The binder, a nanobody, covers a helical surface of topoisomerase II from Vibrionaceae, where leucines and isoleucines lie among acidic residues, serines and histidines.

Target sequence, possibly a single domain: MPTVIPFPKENAQRTEDTCALTELIKEELMHLSSNEYMINCILERMKPFIASIDYDLSFDVELNDKNEEAMMELIPAVQKLQTRFDGIISDLISERILHEIHLFHIERATKM

Starting nanobody: QVQLVESGGRLVQTGGSLRLSCAASGDTFSILFVGWFRQAPGKEREFVAAIRWNGPNTYYADSVAGRFTISRDNAKNTVALQMNSLKPEDTAIYYCAAKLRGSPPLGFGYWGQGTQVTVSS

Here is the predicted structure of the unmutated complex.
């Protein structure tokens, strides 16, 4: 599989524009449930979490005659690390989504 | 690659109990979660329960909380769904699904073929 590069950050205020990560999480919640009220509640509760994991691991390197060979050898290793980090973040998001669904149901079940 | 095979679906009476099993094979060391989903005729598929493959964490939908219990047998690479106090609205095809560690997409990417549960009055 080719390495997937993380989406760049949006240049809008976080609270007014939906970022790419927020949209991905919303899509997954919609695959797990049709309860729009629950989905919106979970998305709101996840805002601080989303902000804390919205990162950019990209970097710029200017190639020149002195560093080109070394950088070309390094690029595959950096890409592999980026892919592994994206996988770790994906796993954290997946478990957090299940936790939030569980929390929502617990809160409703304890209403007496 | 992971293969999932459900078993145990059958006809039961309202108020009865049934235990479903999901056998996992292949790259089972990569599994992060195994879950159960269900789909009744004419309805969208809905989440039922999930369990962390290497840990105690369990998760339930509101409609089944307190009646269903998900569990795992590490020695057999199986996940079970114990269904108690069954109601006619639990009638559905039940699917086992897995999310593998470090893989896109965010959700469950591997699915079994399903097992039919029918709850009669």
């Amino acid at each position: 599989m080719p390495t997937v590069i993380p989406f760049p950050k949006e240049n809008a205020q976080r609270t007014e524009d939906t970022c790419a990560l927020t949209e991905l999480i919303k899509e997954e919640l919609m695959h797990l449930s049709s309860n729009e009220y629950m989905i919106n509640c979970i998305l709101e509760r996840m805002k601080p979490f989303i902000a804390s994991i919205d990162y950019d691991l990209s970097f710029d390197v200017e190639l020149n005659d002195k560093n080109e060979e070394a950088m070309m050898e390094l690029i595959p290793a950096v890409q592999k690390l980026q892919t592994r980090f994206d996988g770790i973040i994906s796993d954290l998001i997946s478990e957090r989504i299940l936790h939030e669904i569980h929390l929502f149901h617990i809160e409703r079940a304890t209403k007496m | 690659q992971v293969q999932l095979v459900e078993s145990g679906g059958r006809l039961v009476q309202t108020g009865g109990s049934l235990r479903l099993s999901c056998a996992a094979s292949g790259d089972t060391f990569s599994i992060l979660f195994v879950g159960w989903f269900r789909q009744a005729p004419g309805k969208e598929r809905e989440f039922v329960a999930a369990i962390r493959w290497n840990g105690p964490n369990t998760y339930y939908a509101d409609s089944v909380a307190g009646r269903f219990t998900i569990s795992r047998d590490n020695a057999k690479n199986t996940v079970a769904l114990q269904m108690n106090s069954l109601k006619p609205e639990d009638t559905a095809i039940y699917y086992c699904a897995a999310k593998l560690r470090g893989s896109p997409p965010l959700g469950f990417g591997y699915w079994g073929q399903g097992t039919q549960v029918t709850v009669s009055s």

Residues are numbered sequentially along each chain, not by an antibody scheme. All structures and binding changes here are computational predictions, not experimental observations.

## Variant 1

Binder Leu32, in CDR1, rests against target Asp91. What does L32Y do to the starting design?

The calculation disfavors it. Tyr32 keeps that contact and hydrogen-bonds to target Glu95, but the nanobody shifts, and its Lys99 loses a hydrogen bond to target Ser90. The rearrangement may cost more than the new bond provides.

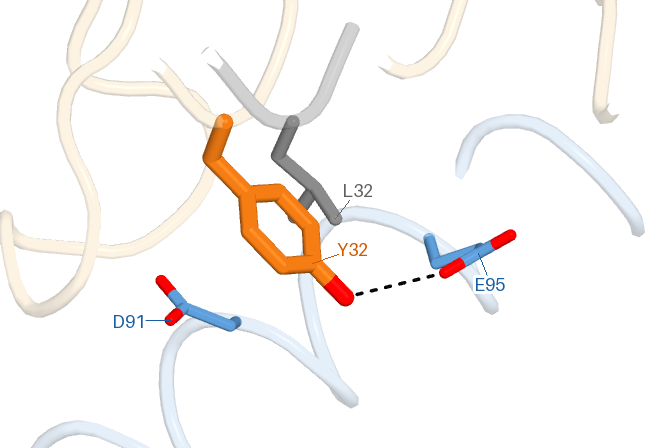
L32Y, with the old side chain gray, the new one orange, and target Asp91 and Glu95 blue. The close-ups each come from a single predicted structure, whose polar contacts are dashed; only those that persist from model to model count as bonds in the text.

## Variant 2

In CDR2, binder Tyr59 hydrogen-bonds to target Glu95 and lies against Leu98, His99 and His102. How does Y59R fare?

It is strongly disfavored, and no reliable complex is predicted. A flexible, charged arginine probably cannot replace an aromatic ring on this patch.

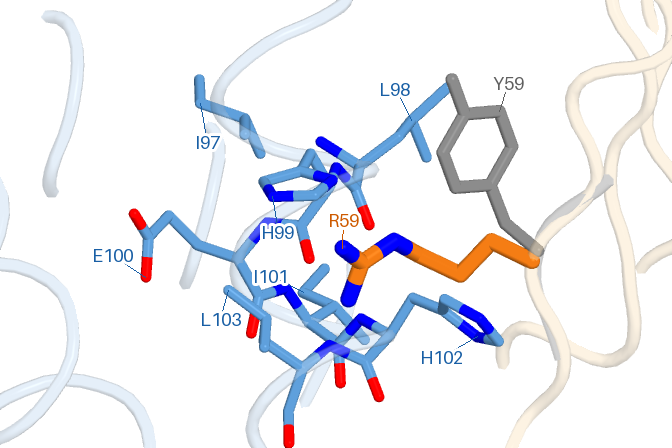
Y59R near target Leu98, His99 and His102.

## Variant 3

Binder Asn57, like Tyr59, hydrogen-bonds to target Glu95. In CDR3, the Gly102 backbone bonds to target Asp91, while Pro104 has no steady partner. What follows from N57D, Y59W, G102L and P104V together?

The calculation favors the set, which becomes the best design so far. Trp59 covers target Leu98 and hydrogen-bonds to His99. Leu102 keeps the backbone bond and adds packing against target Arg84, Gly87 and Ile88, while Val104 meets target Asp86 and Ser90. These additions may outweigh placing Asp57 near the like charge of target Glu95, though no single mutation can be credited.

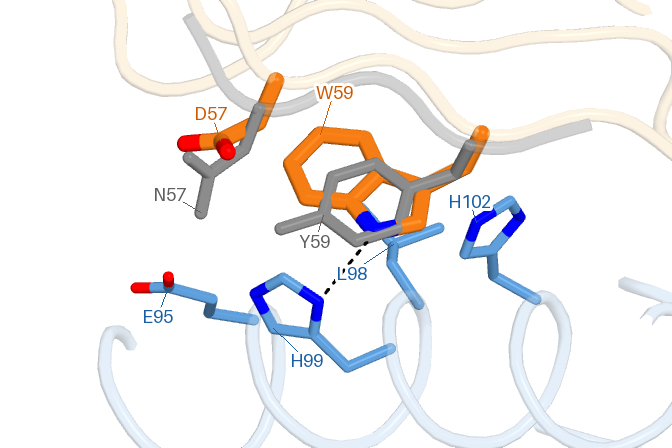
Y59W and N57D with target Glu95, Leu98, His99 and His102.

## Variant 4

Binder Phe33, in CDR1, touches target Ser94, Glu95 and Leu98. Leu106, in CDR3, nestles among target Leu24, Ile25, Glu28, Ser90 and Ile93. What happens with F33Q and L106A?

This pair is heavily disfavored, leaving no dependable binding pose. Both mutations remove nonpolar surface, so either could be responsible.

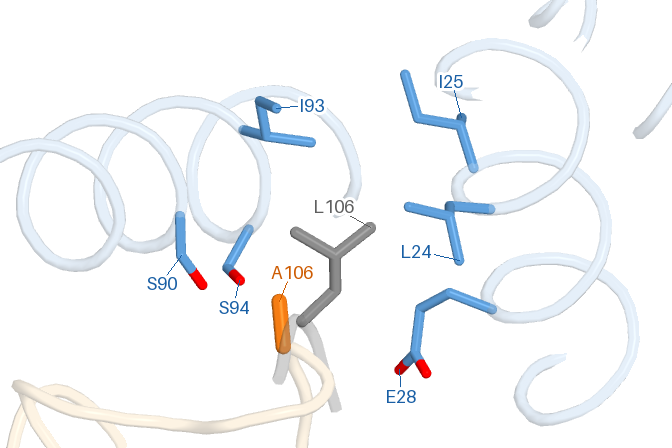
L106A among target Leu24, Ile25, Glu28 and Ile93.

## Variant 5

L102G removes the binder side chain lying on target Arg84, Gly87 and Ile88, and L106V shortens the one reaching Leu24 and Ile25. What is the effect?

The calculation is essentially indifferent, and neither is kept. Gly102 retains only its backbone bond, while Val106 still touches target Glu28, Ser90 and Ile93. The contacts do not explain why the lost packing costs so little.

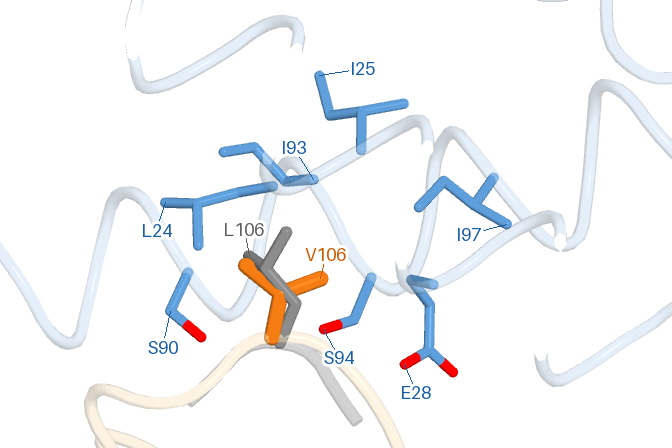
L106V with target Leu24, Ile25, Glu28, Ser90 and Ile93.

## Variant 6

W59Y, L102G and V104P restore starting residues at binder positions touching target His99, Ile88 and Asp86, respectively. R101L replaces a CDR3 arginine that grazes target Asp91. How does the combination do?

It is strongly disfavored, with no convincing complex. Only Asp57 and Leu101 distinguish it from the start, so perhaps Arg101 matters more than its contacts suggest, or Asp57 is tolerated only alongside the mutations it arrived with.

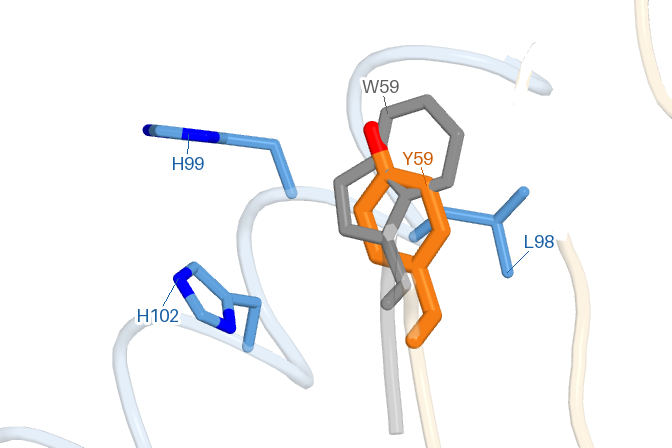
W59Y beside target Leu98, His99 and His102.

## Variant 7

Binder Leu32 still sits against target Asp91. What does L32Y do with the mutations of variant 3 in place?

Again the calculation disfavors it. Tyr32 touches target Asp91 without forming a hydrogen bond, so the ring seems to add bulk for no return in this setting.

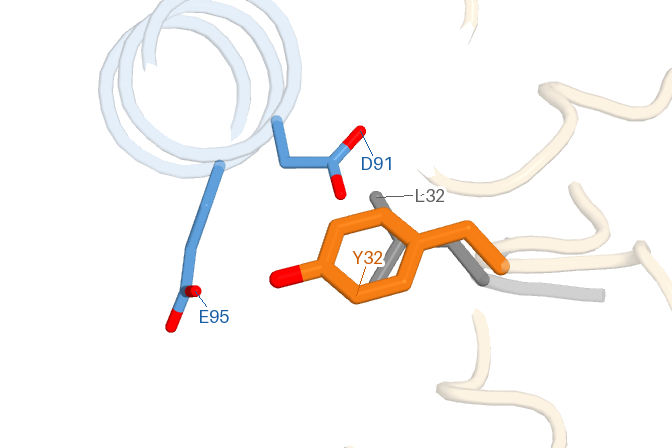
L32Y beside target Asp91 and Glu95.

## Variant 8

In CDR3, binder Leu100 only brushes target Asp91, and the Pro105 backbone hydrogen-bonds to target Ser90. What comes of L100K and P105S?

The pair is neither favored nor disfavored and is not carried forward. Lys100 stays peripheral, probably too loosely placed to pair with the acid, and Ser105 keeps the backbone bond. Binder Lys99 and Val104 lose their bonds to target Ser90 at no evident net cost.

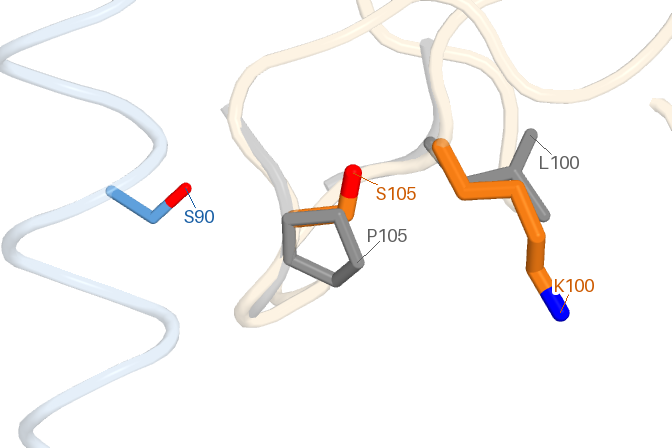
P105S and L100K with target Ser90.

## Variant 9

Binder Leu106 sits between target Leu24 and Ile93, while nearby Phe108 skims target Glu28. How are L106I and F108K received?

The calculation strongly disfavors them. Ile106 loses the leucine's packing and makes just a backbone bond to target Glu28, Lys108 hardly reaches target Glu27, and the loop gives up backbone bonds to Ser90. Altered branching, the new charge or both may displace CDR3.

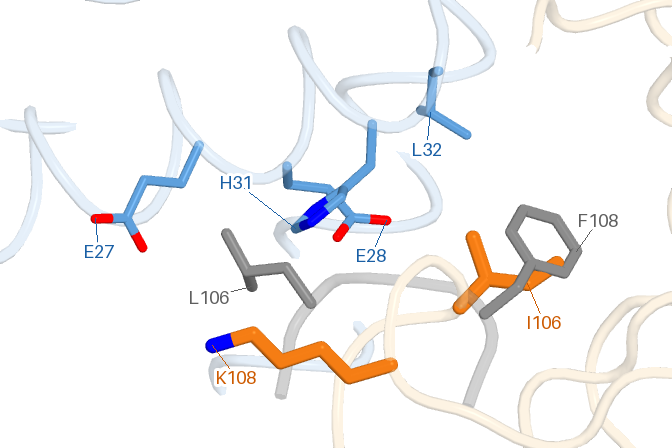
L106I and F108K near target Glu27, Glu28, His31 and Leu32.

## Variant 10

Binder Leu32 and Phe33 line the target helix from Asp91 to Leu98, Lys99 hydrogen-bonds to its Ser90, and Leu106 touches its Ile93. What results from L32N, F33Y, K99I and L106I?

The set is disfavored by a wide margin, and the nanobody cannot be placed with confidence. With CDR1 and CDR3 contacts altered together, the cause cannot be assigned.

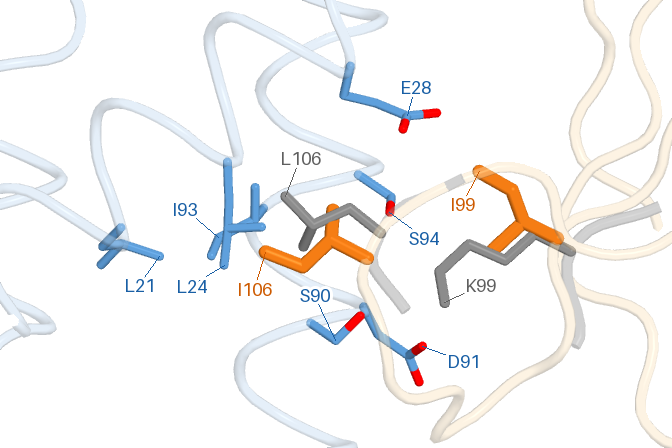
L106I and K99I with target Leu24, Glu28, Ser90, Asp91 and Ile93.

## Variant 11

Binder Pro105 bonds to target Ser90 through its backbone. What does P105S do alone?

The calculation shows no real preference, so proline stays. Serine makes the same bond, suggesting that the main chain does the work here.

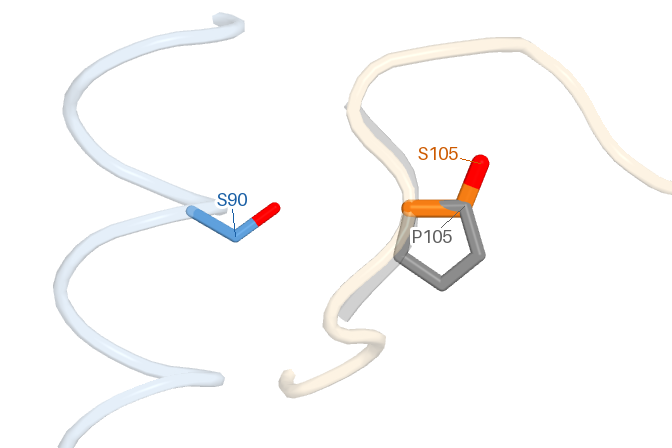
P105S next to target Ser90.

## Variant 12

Binder Lys99, early in CDR3, hydrogen-bonds to target Ser90 and touches Ser94. Does K99R change anything?

It is favored by the calculation and joins the best design so far. Arg99 forms a salt bridge with target Asp91 and a hydrogen bond to Ser94 while lying against Ser90. Both residues are positive, so the gain likely comes from arginine's longer reach and broad guanidinium group, which can engage an acid and a hydroxyl at once.

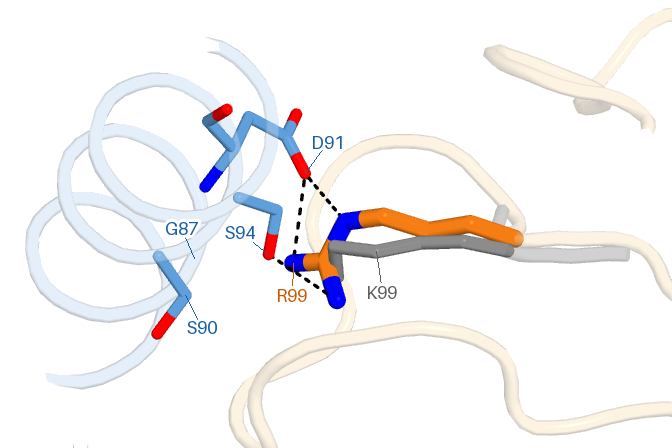
K99R with target Gly87, Ser90, Asp91 and Ser94.

## Variant 13

Binder Arg52, in CDR2, forms a salt bridge with target Glu95, and the Gly107 backbone bonds to target Ser94. Binder Leu100 and Pro105 make glancing contact with target Asp91 and Ser90. What about R52P, L100F, P105F and G107D?

They are sharply disfavored, and no trustworthy pose emerges. Proline cannot form the salt bridge, and aspartate brings negative charge toward an acidic surface. Either is a plausible cause, as is crowding by the new rings.

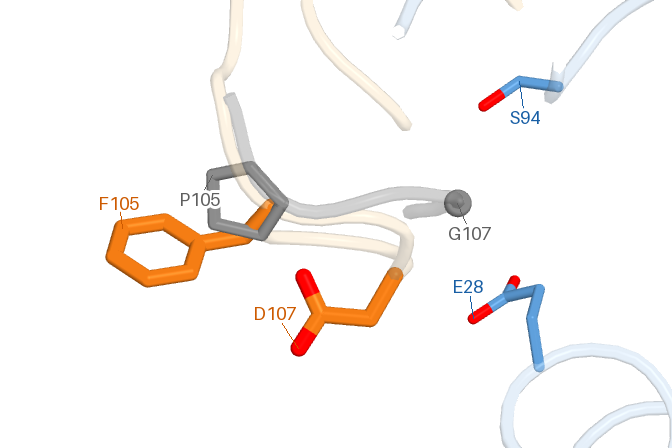
P105F and G107D with target Glu28 and Ser94.

## Variant 14

Binder Arg52 and Arg99 pair with target Glu95 and Asp91, Phe33 lies over target Glu95 and Leu98, and Leu106 reaches target Leu24 and Ile25. Where do F33L, R52L, R99N and L106I lead?

The calculation heavily disfavors this variant. Both salt bridges vanish, although Asn99 still hydrogen-bonds to target Ser94. Leu33 no longer touches target Glu95, and Ile106 misses target Leu24 and Ile25. Lost charge pairing and thinner packing may both contribute.

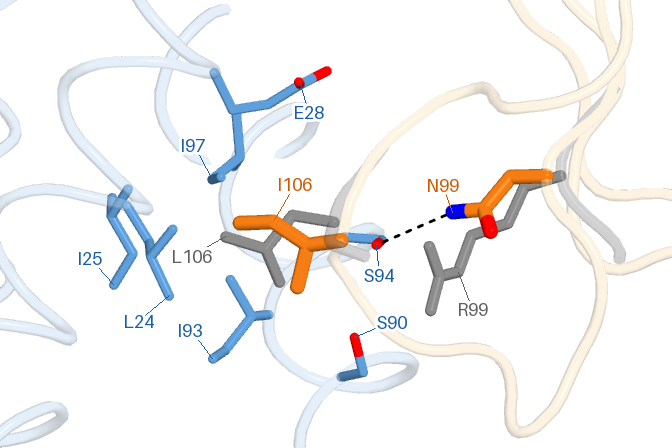
L106I and R99N with target Leu24, Ile25, Ile93 and Ser94.

## Variant 15

Binder Leu32 contacts target Asp91, and Arg52 pairs with target Glu95. How do L32Y and R52K perform together?

The pair is favored and enters the best design so far. Lys52 keeps the salt bridge and also packs against target Glu95, as does binder Trp59, while Tyr32 hydrogen-bonds to it. Since L32Y alone was disfavored in earlier backgrounds, the gain may come from Lys52 or depend on the combination, including Arg99.

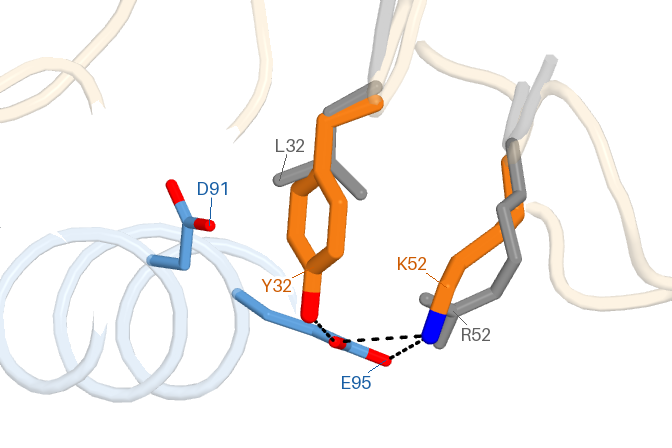
L32Y and R52K beside target Asp91 and Glu95.

## Variant 16

Binder Tyr32 now lies against target Asp91 and Glu95, hydrogen-bonding to the latter. What does Y32D bring?

The calculation rates the two about equally, and tyrosine stays. Asp32 loses those contacts and sits close to both acids, so the contacts do not account for the tie. Binder Lys52 and Arg99 may offset the repulsion, and the tyrosine's hydrogen bond appears dispensable.

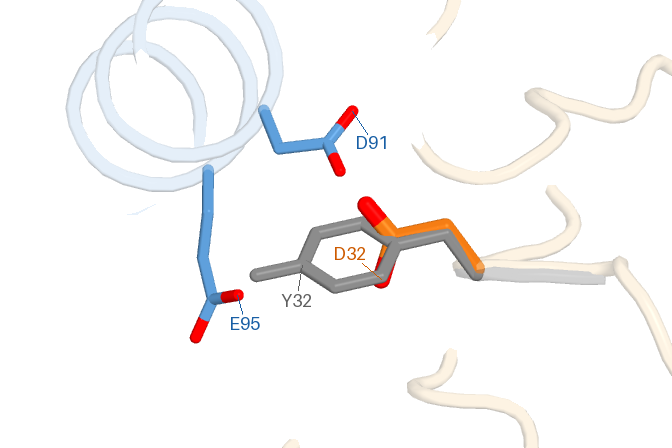
Y32D near target Asp91 and Glu95.

## The resulting design

Variant 15 is the best overall and is strongly favored over the start by the calculation. It carries L32Y, R52K, N57D, Y59W, K99R, G102L and P104V, and its interface is predicted with confidence.

Final sequence: QVQLVESGGRLVQTGGSLRLSCAASGDTFSIYFVGWFRQAPGKEREFVAAIKWNGPDTWYADSVAGRFTISRDNAKNTVALQMNSLKPEDTAIYYCAARLRLSVPLGFGYWGQGTQVTVSS

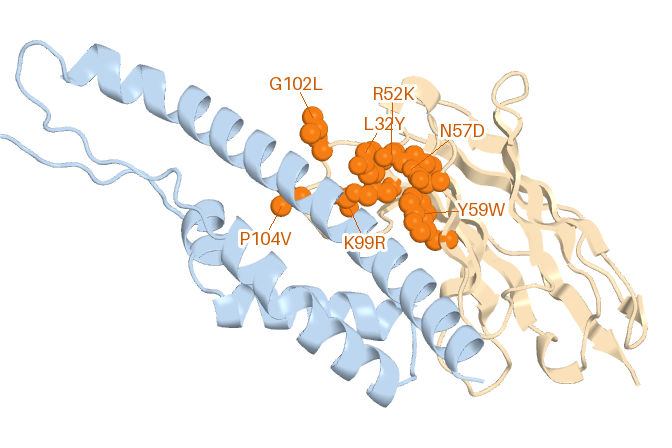
The whole final complex, with the target pale blue, the binder pale orange, and side chains that differ from the start as orange spheres.

The predictions favor positive side chains facing the target's central acids: arginine at binder position 99 for Asp91, the only gain traced to one mutation, and lysine or arginine at 52 for Glu95. They also favor designs with aromatic rings at binder positions 33 and 59 around target Leu98, and with leucine at 106 against target Leu24, Ile25 and Ile93. Framework Phe37 and Phe47 cover target Leu32 but were never varied.

Binder position 105 accepts serine, and valine at 106 is tolerated together with glycine at 102. The preference at 32 seems to depend on its neighbors. The predictions argue against arginine at 59 and against combinations that remove the salt bridges or replace Phe33. Every variant with alanine or isoleucine at 106 is also strongly disfavored, though always alongside other mutations.